# Mutations in a minibinder against an AraC effector-binding domain

The target was an AraC effector-binding domain-containing protein from Bacillales.

Target sequence: MNKRINKVFQVVGKKNKGLYSNLASEVPINAQGFMSRIDEIKNHLGVEVSLFEPKKGEDHKEGHYYVGVLVKGKMDEVPAGMEYIEISGEFVSTRGSMTVVSDLYTSLQKWSKEHGYHPTQESYFIEMYHPVEEGEEVEIYIPINSCIDNVTSKESQLVT

Starting binder sequence: MSLEEEIEKLREIIEQYQRALELQIPFWYSDLDEEEIEELMEEKKEEIEKIADEFIERWLEARR

The predicted pose of the binder on its target:
Amino acid sequence: MNKRINKVFQVVGKKNKGLYSNLASEVPINAQGFMSRIDEIKNHLGVEVSLFEPKKGEDHKEGHYYVGVLVKGKMDEVPAGMEYIEISGEFVSTRGSMTVVSDLYTSLQKWSKEHGYHPTQESYFIEMYHPVEEGEEVEIYIPINSCIDNVTSKESQLVT
Amino acid sequence: MSLEEEIEKLREIIEQYQRALELQIPFWYSDLDEEEIEELMEEKKEEIEKIADEFIERWLEARR
Repeated sequence: MNKRINKVFQVVGKKNKGLYSNLASEVPINAQGFMSRIDEIKNHLGVEVSLFEPKKGEDHKEGHYYVGVLVKGKMDEVPAGMEYIEISGEFVSTRGSMTVVSDLYTSLQKWSKEHGYHPTQESYFIEMYHPVEEGEEVEIYIPINSCIDNVTSKESQLVT
Repeated sequence: MSLEEEIEKLREIIEQYQRALELQIPFWYSDLDEEEIEELMEEKKEEIEKIADEFIERWLEARR
């Protein structure tokens, strides 16, 4: 189900750089390597995540990404080769089977356009992975520019 | 689940994932409509299938 939400993600992960033309093969392998070290992260919540720099056009061949895990609270020190990352803001979100992840992005984009939400390329988009009985579901978060212009009169009603 | 079934499920995921990361996200910021994106996905179909094949081979080798 498509939604708009404010959220804070607290993540410990490993930064990578890779070709967009190969990310779908590369990311799962790097994620498996990262998850073999998850016991080094004492405050982890057991929720695997990936953070992706959006591809910005055909000339943008390589992007950064993190493979990581959600944590509870800011971590001042992290295991070697890892980073603490905090992302907060307003997102559009959906969840569904990993086997149709491309359709999830398409549906979320169409829904977002219909509702006047404007995605931003200046922040990472986020995937959270949920093991389920028949495989894996992905929960997608795409950062958007503020919706204040679209809801300012409604929110200000509490003041006036 | 058999190994063959697991491989086919993983292949499906990788193909979908590659389409999402390479084509769908740039589409959010372009003037292309859904029909134009579907044409691009069809044009890249064989490349995406090759990426899935390579992932499966590496995944199988890693299981030893």

All structures and binding effects were computed rather than measured, so experiments could tell a different story.

1. Q24M/L32K was predicted to strengthen binding, and this mutant became the parent. In helix 1, binder Q24 had rested against target Y105 and hydrogen-bonded to T106, whereas M24 only grazed these residues and S102. Binder position 32, in the loop, made no lasting target contact as either leucine or lysine. Elsewhere, binder A20 gained target S102 and binder I51 lost target N22. The contacts did not explain the gain, and neither mutation could be credited alone.

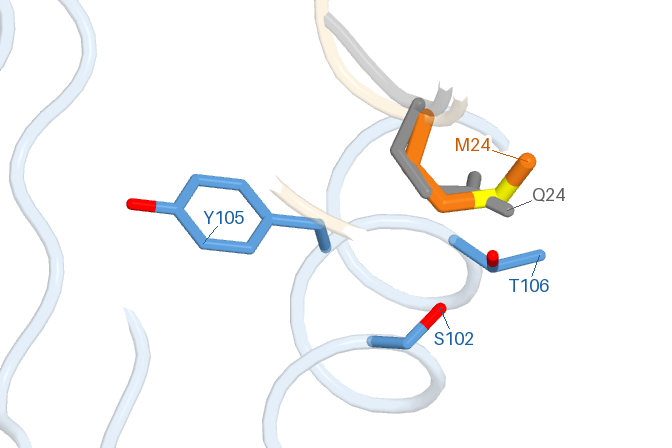
Q24M beside target S102, Y105 and T106, with the old side chain gray, the new one orange and target residues blue. Throughout, dashed lines are the polar contacts of just the one model drawn; some don't hold up in repeat predictions, and the text doesn't count them.

2. I25T strengthened predicted binding and was carried forward. The helix 1 isoleucine had leaned on the rings of target Y105 and F125, while the smaller, more polar threonine just brushed target K55. New contacts formed between binder E22 and target Y20, binder M24 and target Y105, and binder I51 and target N22. Less bulk here may have let other side chains settle closer.

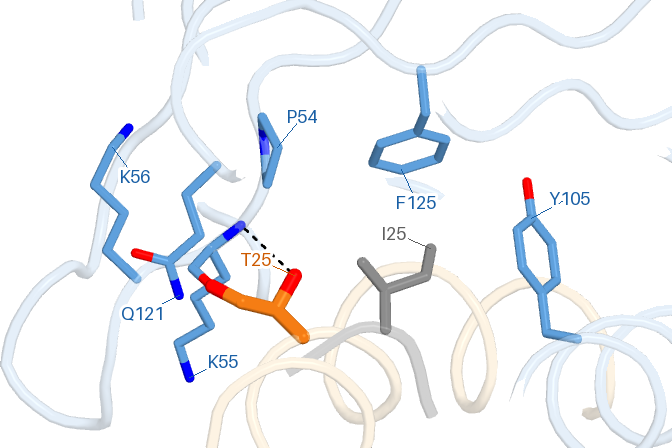
I25T with target P54, K55, K56, Y105, Q121 and F125.

3. R19F was predicted to weaken binding greatly, so the parent stayed. Arginine and phenylalanine alike only skimmed target S102 from this helix 1 position. Binder I14 gained target A24, but binder Q16 lost its hydrogen bond to the target V101 backbone, and binder E22 and M24 came away from target Y20 and Y105, respectively. The cost seemed indirect, perhaps a shift in how the helix sat.

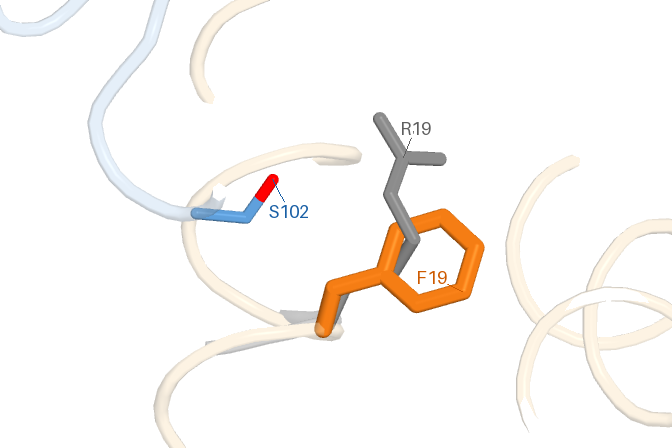
R19F next to target S102.

4. K9E sharply weakened predicted binding and was dropped. Early in helix 1, binder K9 had lain against target T99 and hydrogen-bonded to the backbone of E134, while E9 held no stable target contact. Binder E22 also lost target Y20, and binder R58 lost its hydrogen bond to target S25. A charged glutamate cannot replace lysine as a hydrogen-bond donor, and it may also have been repelled by target E134.

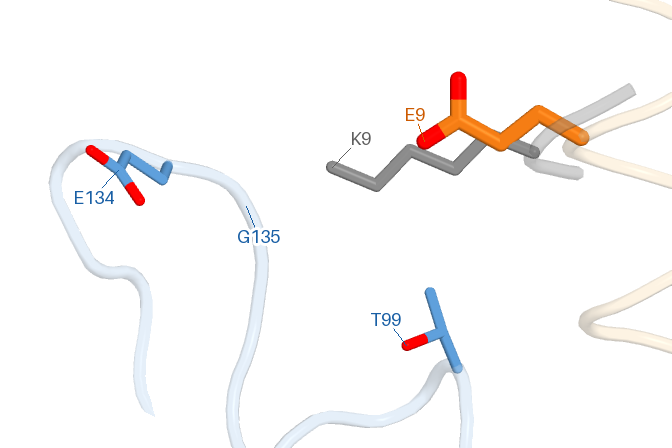
K9E with target T99, E134 and G135.

5. Y17Q was predicted to strengthen binding and joined the parent. Midway along helix 1, the tyrosine had contacted target A24, M98, V101 and E127, with hydrogen bonds to E127 and Y129. Glutamine kept the A24 and V101 contacts and the bond to E127. Binder E12, I14 and T25 now met target T99, A24 and Y105, respectively. A slimmer side chain that still satisfied target E127 plausibly allowed a closer fit along the helix.

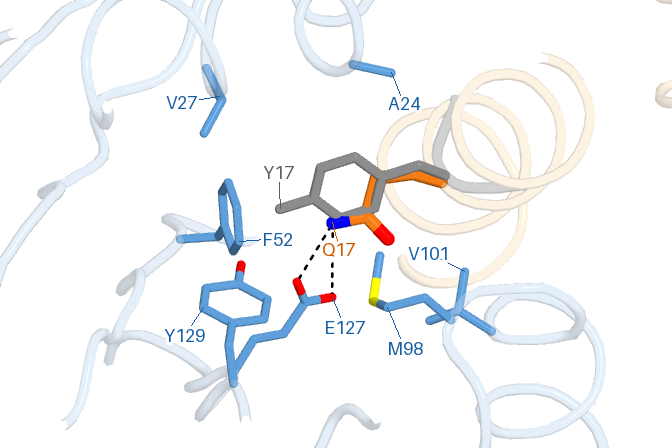
Y17Q among target A24, V27, F52, M98, V101, E127 and Y129.

6. E22V weakened predicted binding by a wide margin and was not kept. Binder E22, in helix 1, had lain along target Y20 and S21. The mutant could not be placed reliably on the target, so its contacts were unknown. A short, branched, nonpolar side chain may have been a poor substitute beside these hydroxyl-bearing residues, and valine also favors a helix less than glutamate does.

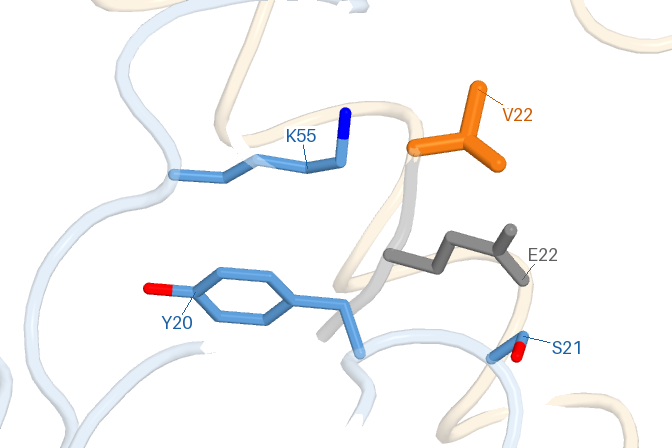
E22V with target Y20, S21 and K55.

7. W28I was predicted to weaken binding severely, and the parent was retained. Near the end of helix 1, the tryptophan had spanned target V92, L108, Q109, S112, P119 and I142, whereas isoleucine scarcely reached Q109. Binder L21 and E22 also lost target F125 and Y20, respectively, and binder Q18 lost its hydrogen bond to the target L23 backbone. This largely hydrophobic pocket appeared to need the breadth of the indole ring.

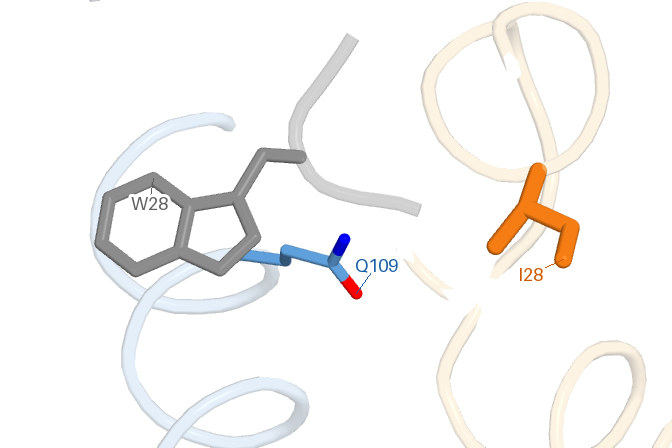
W28I near target Q109, with the old binder laid onto the new pose.

8. F27D/F55L greatly weakened predicted binding, and neither mutation was carried forward. Binder F27 in helix 1 had rested on target Q109, and binder F55 in helix 2 had covered target S25 and P28. No trustworthy arrangement emerged for the mutant complex. Exchanging one ring for a charge or the other for a smaller aliphatic group could have cost packing, but the effects could not be separated.

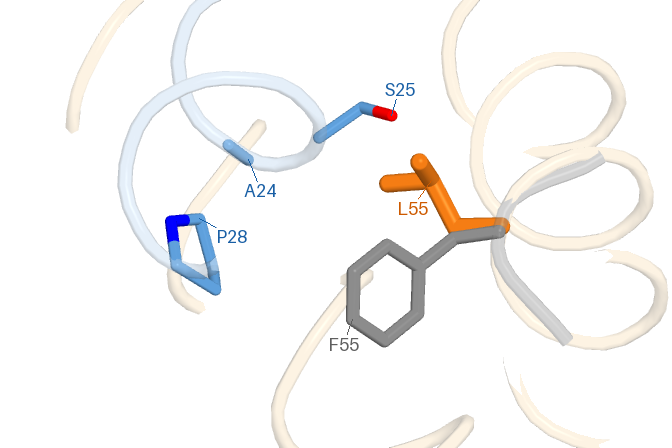
F55L with target A24, S25 and P28, the mutant laid onto the parent's pose.

9. E22H was predicted to weaken binding heavily and was set aside. As with valine, the binder's placement became too uncertain to show what replaced the glutamate's contacts with target Y20 and S21. Histidine is polar and not beta-branched, so valine's greasiness and branching could not explain both results. Glutamate's negative charge or flexible reach seemed the likelier requirement.

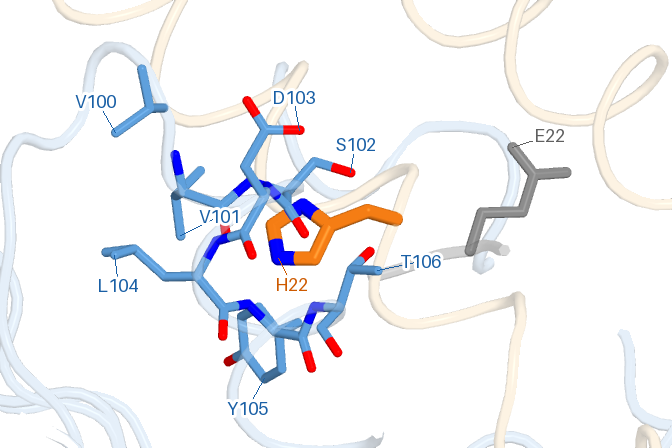
E22H with target V100, V101, S102, D103, L104, Y105 and T106, the mutant laid onto the parent's pose.

10. F27Y left predicted binding about the same, and the parent kept phenylalanine. Either ring lay against target Q109 from the end of helix 1. The added hydroxyl found no hydrogen-bond partner on the target, which suggested that the shared aromatic ring supplied the contact.

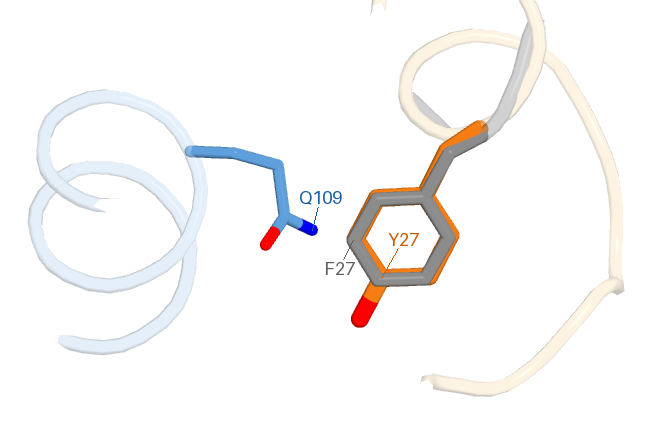
F27Y beside target Q109.

11. L23I was predicted to strengthen binding, giving a new parent. Neither leucine nor isoleucine at this binder position in helix 1 made persistent contact with the target. The visible change was next door, where binder M24 came to rest against target T106. The altered branching may have nudged that neighbor, but no direct contact accounted for the gain.

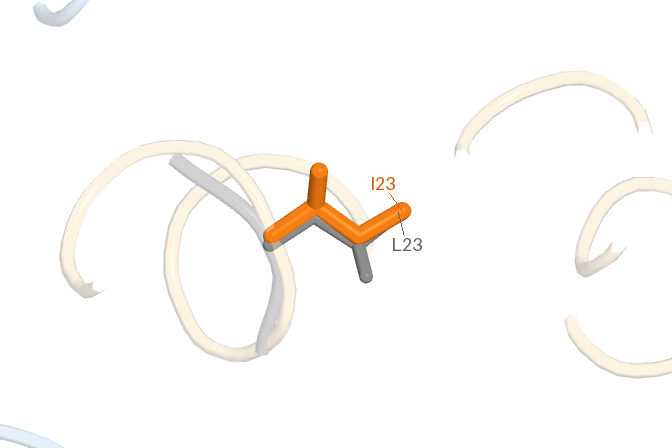
L23I in the binder, with no target residue close enough to be drawn.

12. I13V made no appreciable difference to predicted binding and was not adopted. Valine sat against target M98 and T99 just as isoleucine had. This helix 1 position seemed content with either branched hydrophobic side chain, the extra carbon of isoleucine adding little.

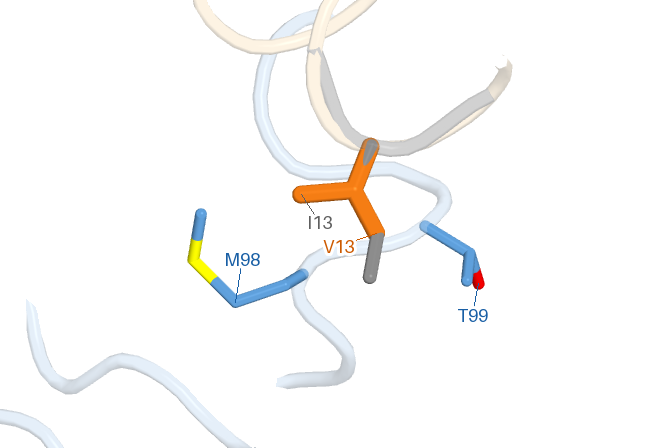
I13V with target M98 and T99.

13. P26E/S30L was predicted to weaken binding greatly and was discarded. Binder P26, late in helix 1, had rested against target K55, and E26 formed a salt bridge with it. In the loop, binder L30 reached target G57 where serine had made no lasting contact. Binder Q16 and I23 gained interactions with target S102, but binder Q17 traded target A24 and V101 for M98, and binder K9 lost its packing against target T99. The new contacts may have come at the price of a displaced helix, though this mutant did not show which mutation was responsible.

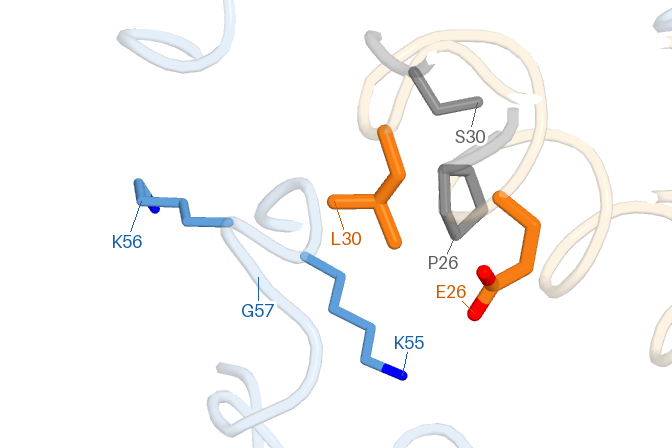
P26E/S30L with target K55, K56 and G57.

14. Q16S left predicted binding essentially unchanged, so glutamine stayed. In helix 1, binder Q16 had touched target T99 and V100 and hydrogen-bonded to the backbone of V101 and S102. Serine gave up T99 but preserved the rest. Bonding to this stretch of target backbone appeared to matter more than side-chain length.

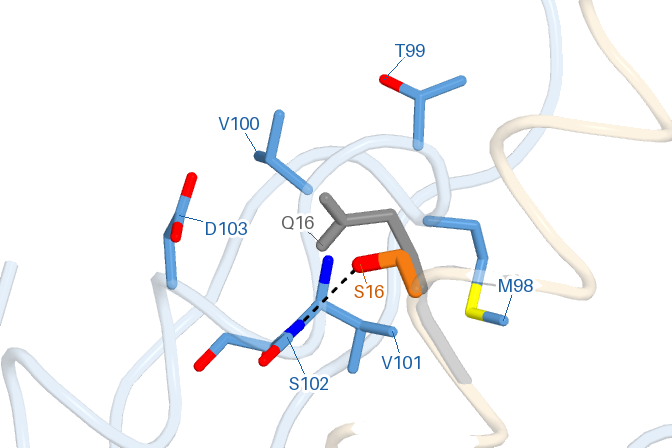
Q16S with target M98, T99, V100, V101, S102 and D103.

15. Q16S/P26E sharply weakened predicted binding, and the parent stood. Binder S16 still hydrogen-bonded to target V101 and S102, but binder E26 lost the proline's contact with target K55 and found no steady partner. Binder M24 gained target Y105 and F125, while binder K9 lost target T99 and binder Q18 lost its bonds to the backbone of target S21 and L23. Since Q16S alone had been neutral, P26E was the likely cause. Proline may have shaped the end of helix 1 in a way that glutamate could not, with or without a salt bridge.

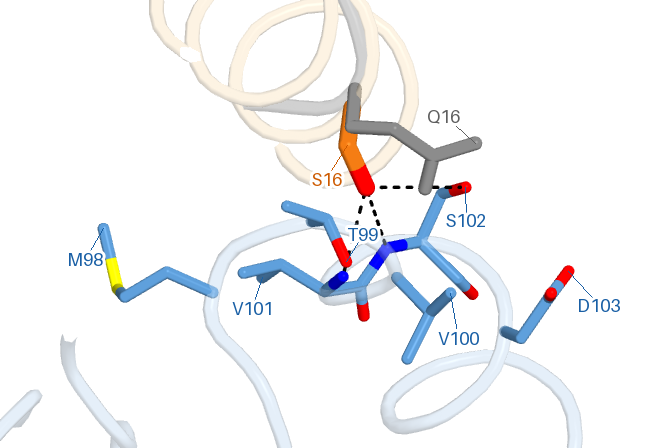
Q16S in the double mutant, with target M98, T99, V100, V101, S102 and D103.

16. W28I, now made in the parent carrying I23, was again predicted to weaken binding severely and was dropped. This time isoleucine kept the tryptophan's contacts with target Q109, P119 and I142 and added Y105, but it missed V92 and L108. Binder M24 lost target T106, and binder K44 came near the like charge of target K55. Even when it reached the pocket, isoleucine seemed too small to fill it.

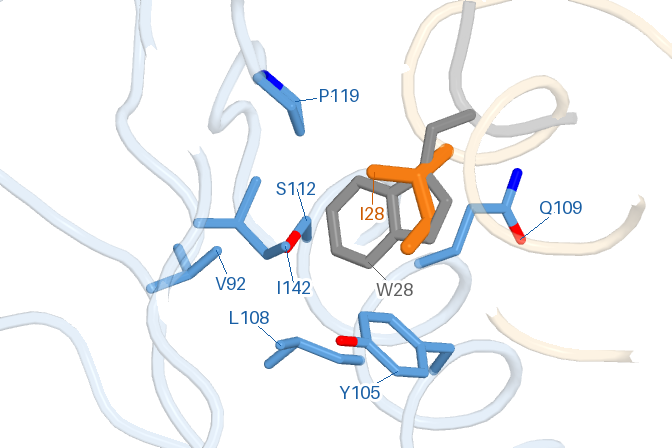
W28I among target V92, Y105, L108, Q109, S112, P119 and I142.

17. I14F/R19K weakened predicted binding by a large amount and was not kept. In helix 1, binder F14 added target S25 to the isoleucine's contact with A24, and binder K19 lay more closely against target S102 than arginine had. However, binder Q17 lost target V101, and binder Q18 lost its hydrogen bonds to the backbone of target S21 and L23. The larger ring might have propped the helix away, but position 19 had also been sensitive to change, so neither mutation could be singled out.

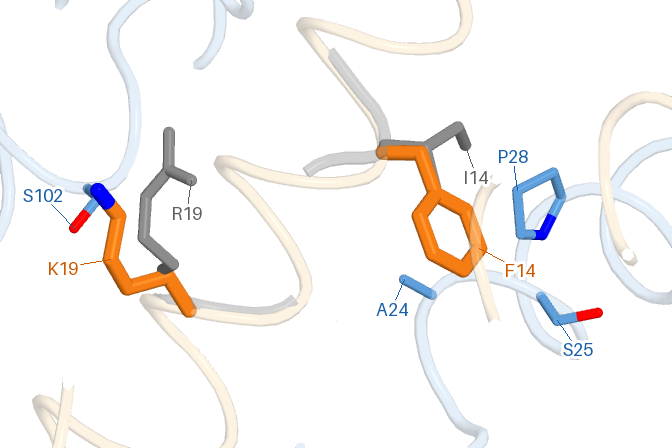
I14F/R19K with target A24, S25, P28 and S102.

18. Q17F was predicted to weaken binding greatly, and glutamine remained. Phenylalanine kept target A24 and reached V27 and F52, but gave up V101 and the hydrogen bond to E127. Binder K9 lost target T99, and binder Q18 again lost its bonds to target S21 and L23. Tyrosine and glutamine had each offered target E127 a donor, so leaving that carboxylate beside a nonpolar ring was a plausible cost.

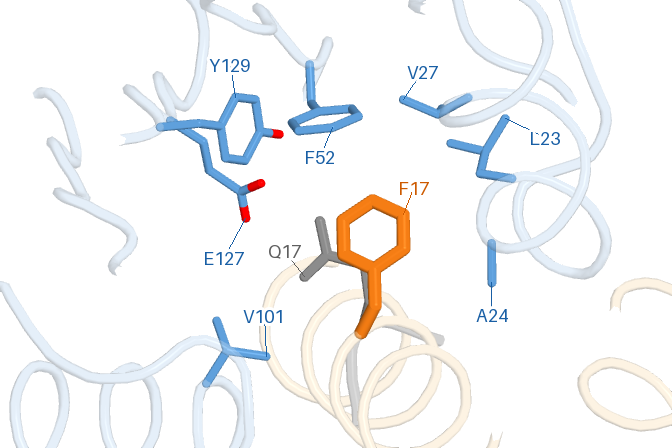
Q17F among target L23, A24, V27, F52, V101, E127 and Y129.

19. I51Q weakened predicted binding and was not adopted. From helix 2, isoleucine had lightly touched target S21, N22 and S25, whereas glutamine hydrogen-bonded to the S21 backbone. Binder Q18 moved against target S21 and lost its bond to the target L23 backbone. The new hydrogen bond may not have repaid that disturbance and the cost of stripping water from an amide.

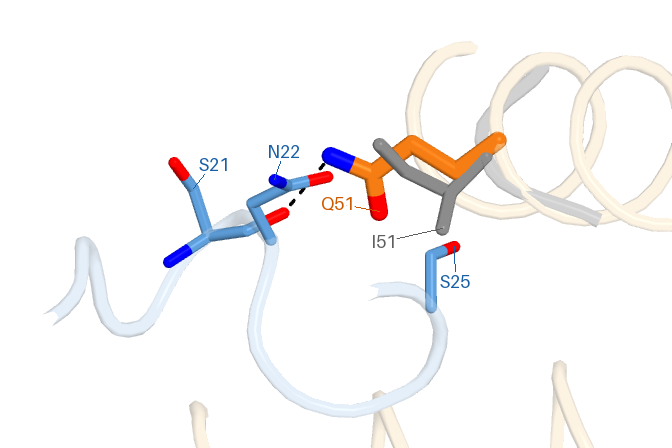
I51Q with target S21, N22 and S25.

The best design was mutant 11, which carried Y17Q/L23I/Q24M/I25T/L32K. It was predicted to bind far more strongly than the starting binder, and its interface was modelled with confidence.

Final binder sequence: MSLEEEIEKLREIIEQQQRALEIMTPFWYSDKDEEEIEELMEEKKEEIEKIADEFIERWLEARR

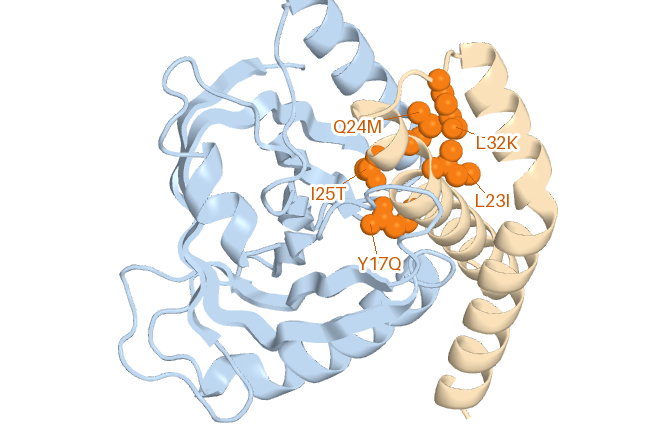
The whole final complex, with the target pale blue, the binder pale orange and side chains that differ from the start as orange spheres.

The predictions favored an interface carried mainly by helix 1, with hydrogen-bond donors along its early and middle turns. These were binder K9 for the target E134 backbone, glutamine or serine at binder position 16 for the backbone of target V101 and S102, and glutamine in preference to tyrosine at binder position 17 for target E127. Binder Q18 was never mutated, but it bonded to the backbone of target Y20, S21, L23 and A24, and many disfavored mutants lost part of that network.

For packing, the predictions favored tryptophan at binder position 28, filling the pocket of target V92, L108, Q109, P119 and I142. They also favored binder E22 beside target Y20 and S21, binder P26 beside target K55, and threonine over isoleucine at binder position 25. Isoleucine or valine served at binder position 13, and phenylalanine or tyrosine at 27. Binder L21 and Y29 added contacts that went untested, while helix 2 contributed through E34, F55 and R58.

The predictions argued against an acid at binder position 9 or 26, phenylalanine at 17 or 19, valine or histidine at 22, isoleucine at 28 and glutamine at 51. A new local contact was seldom favored when it came with losses along helix 1, whereas every favored mutant added packing at positions that had not been mutated.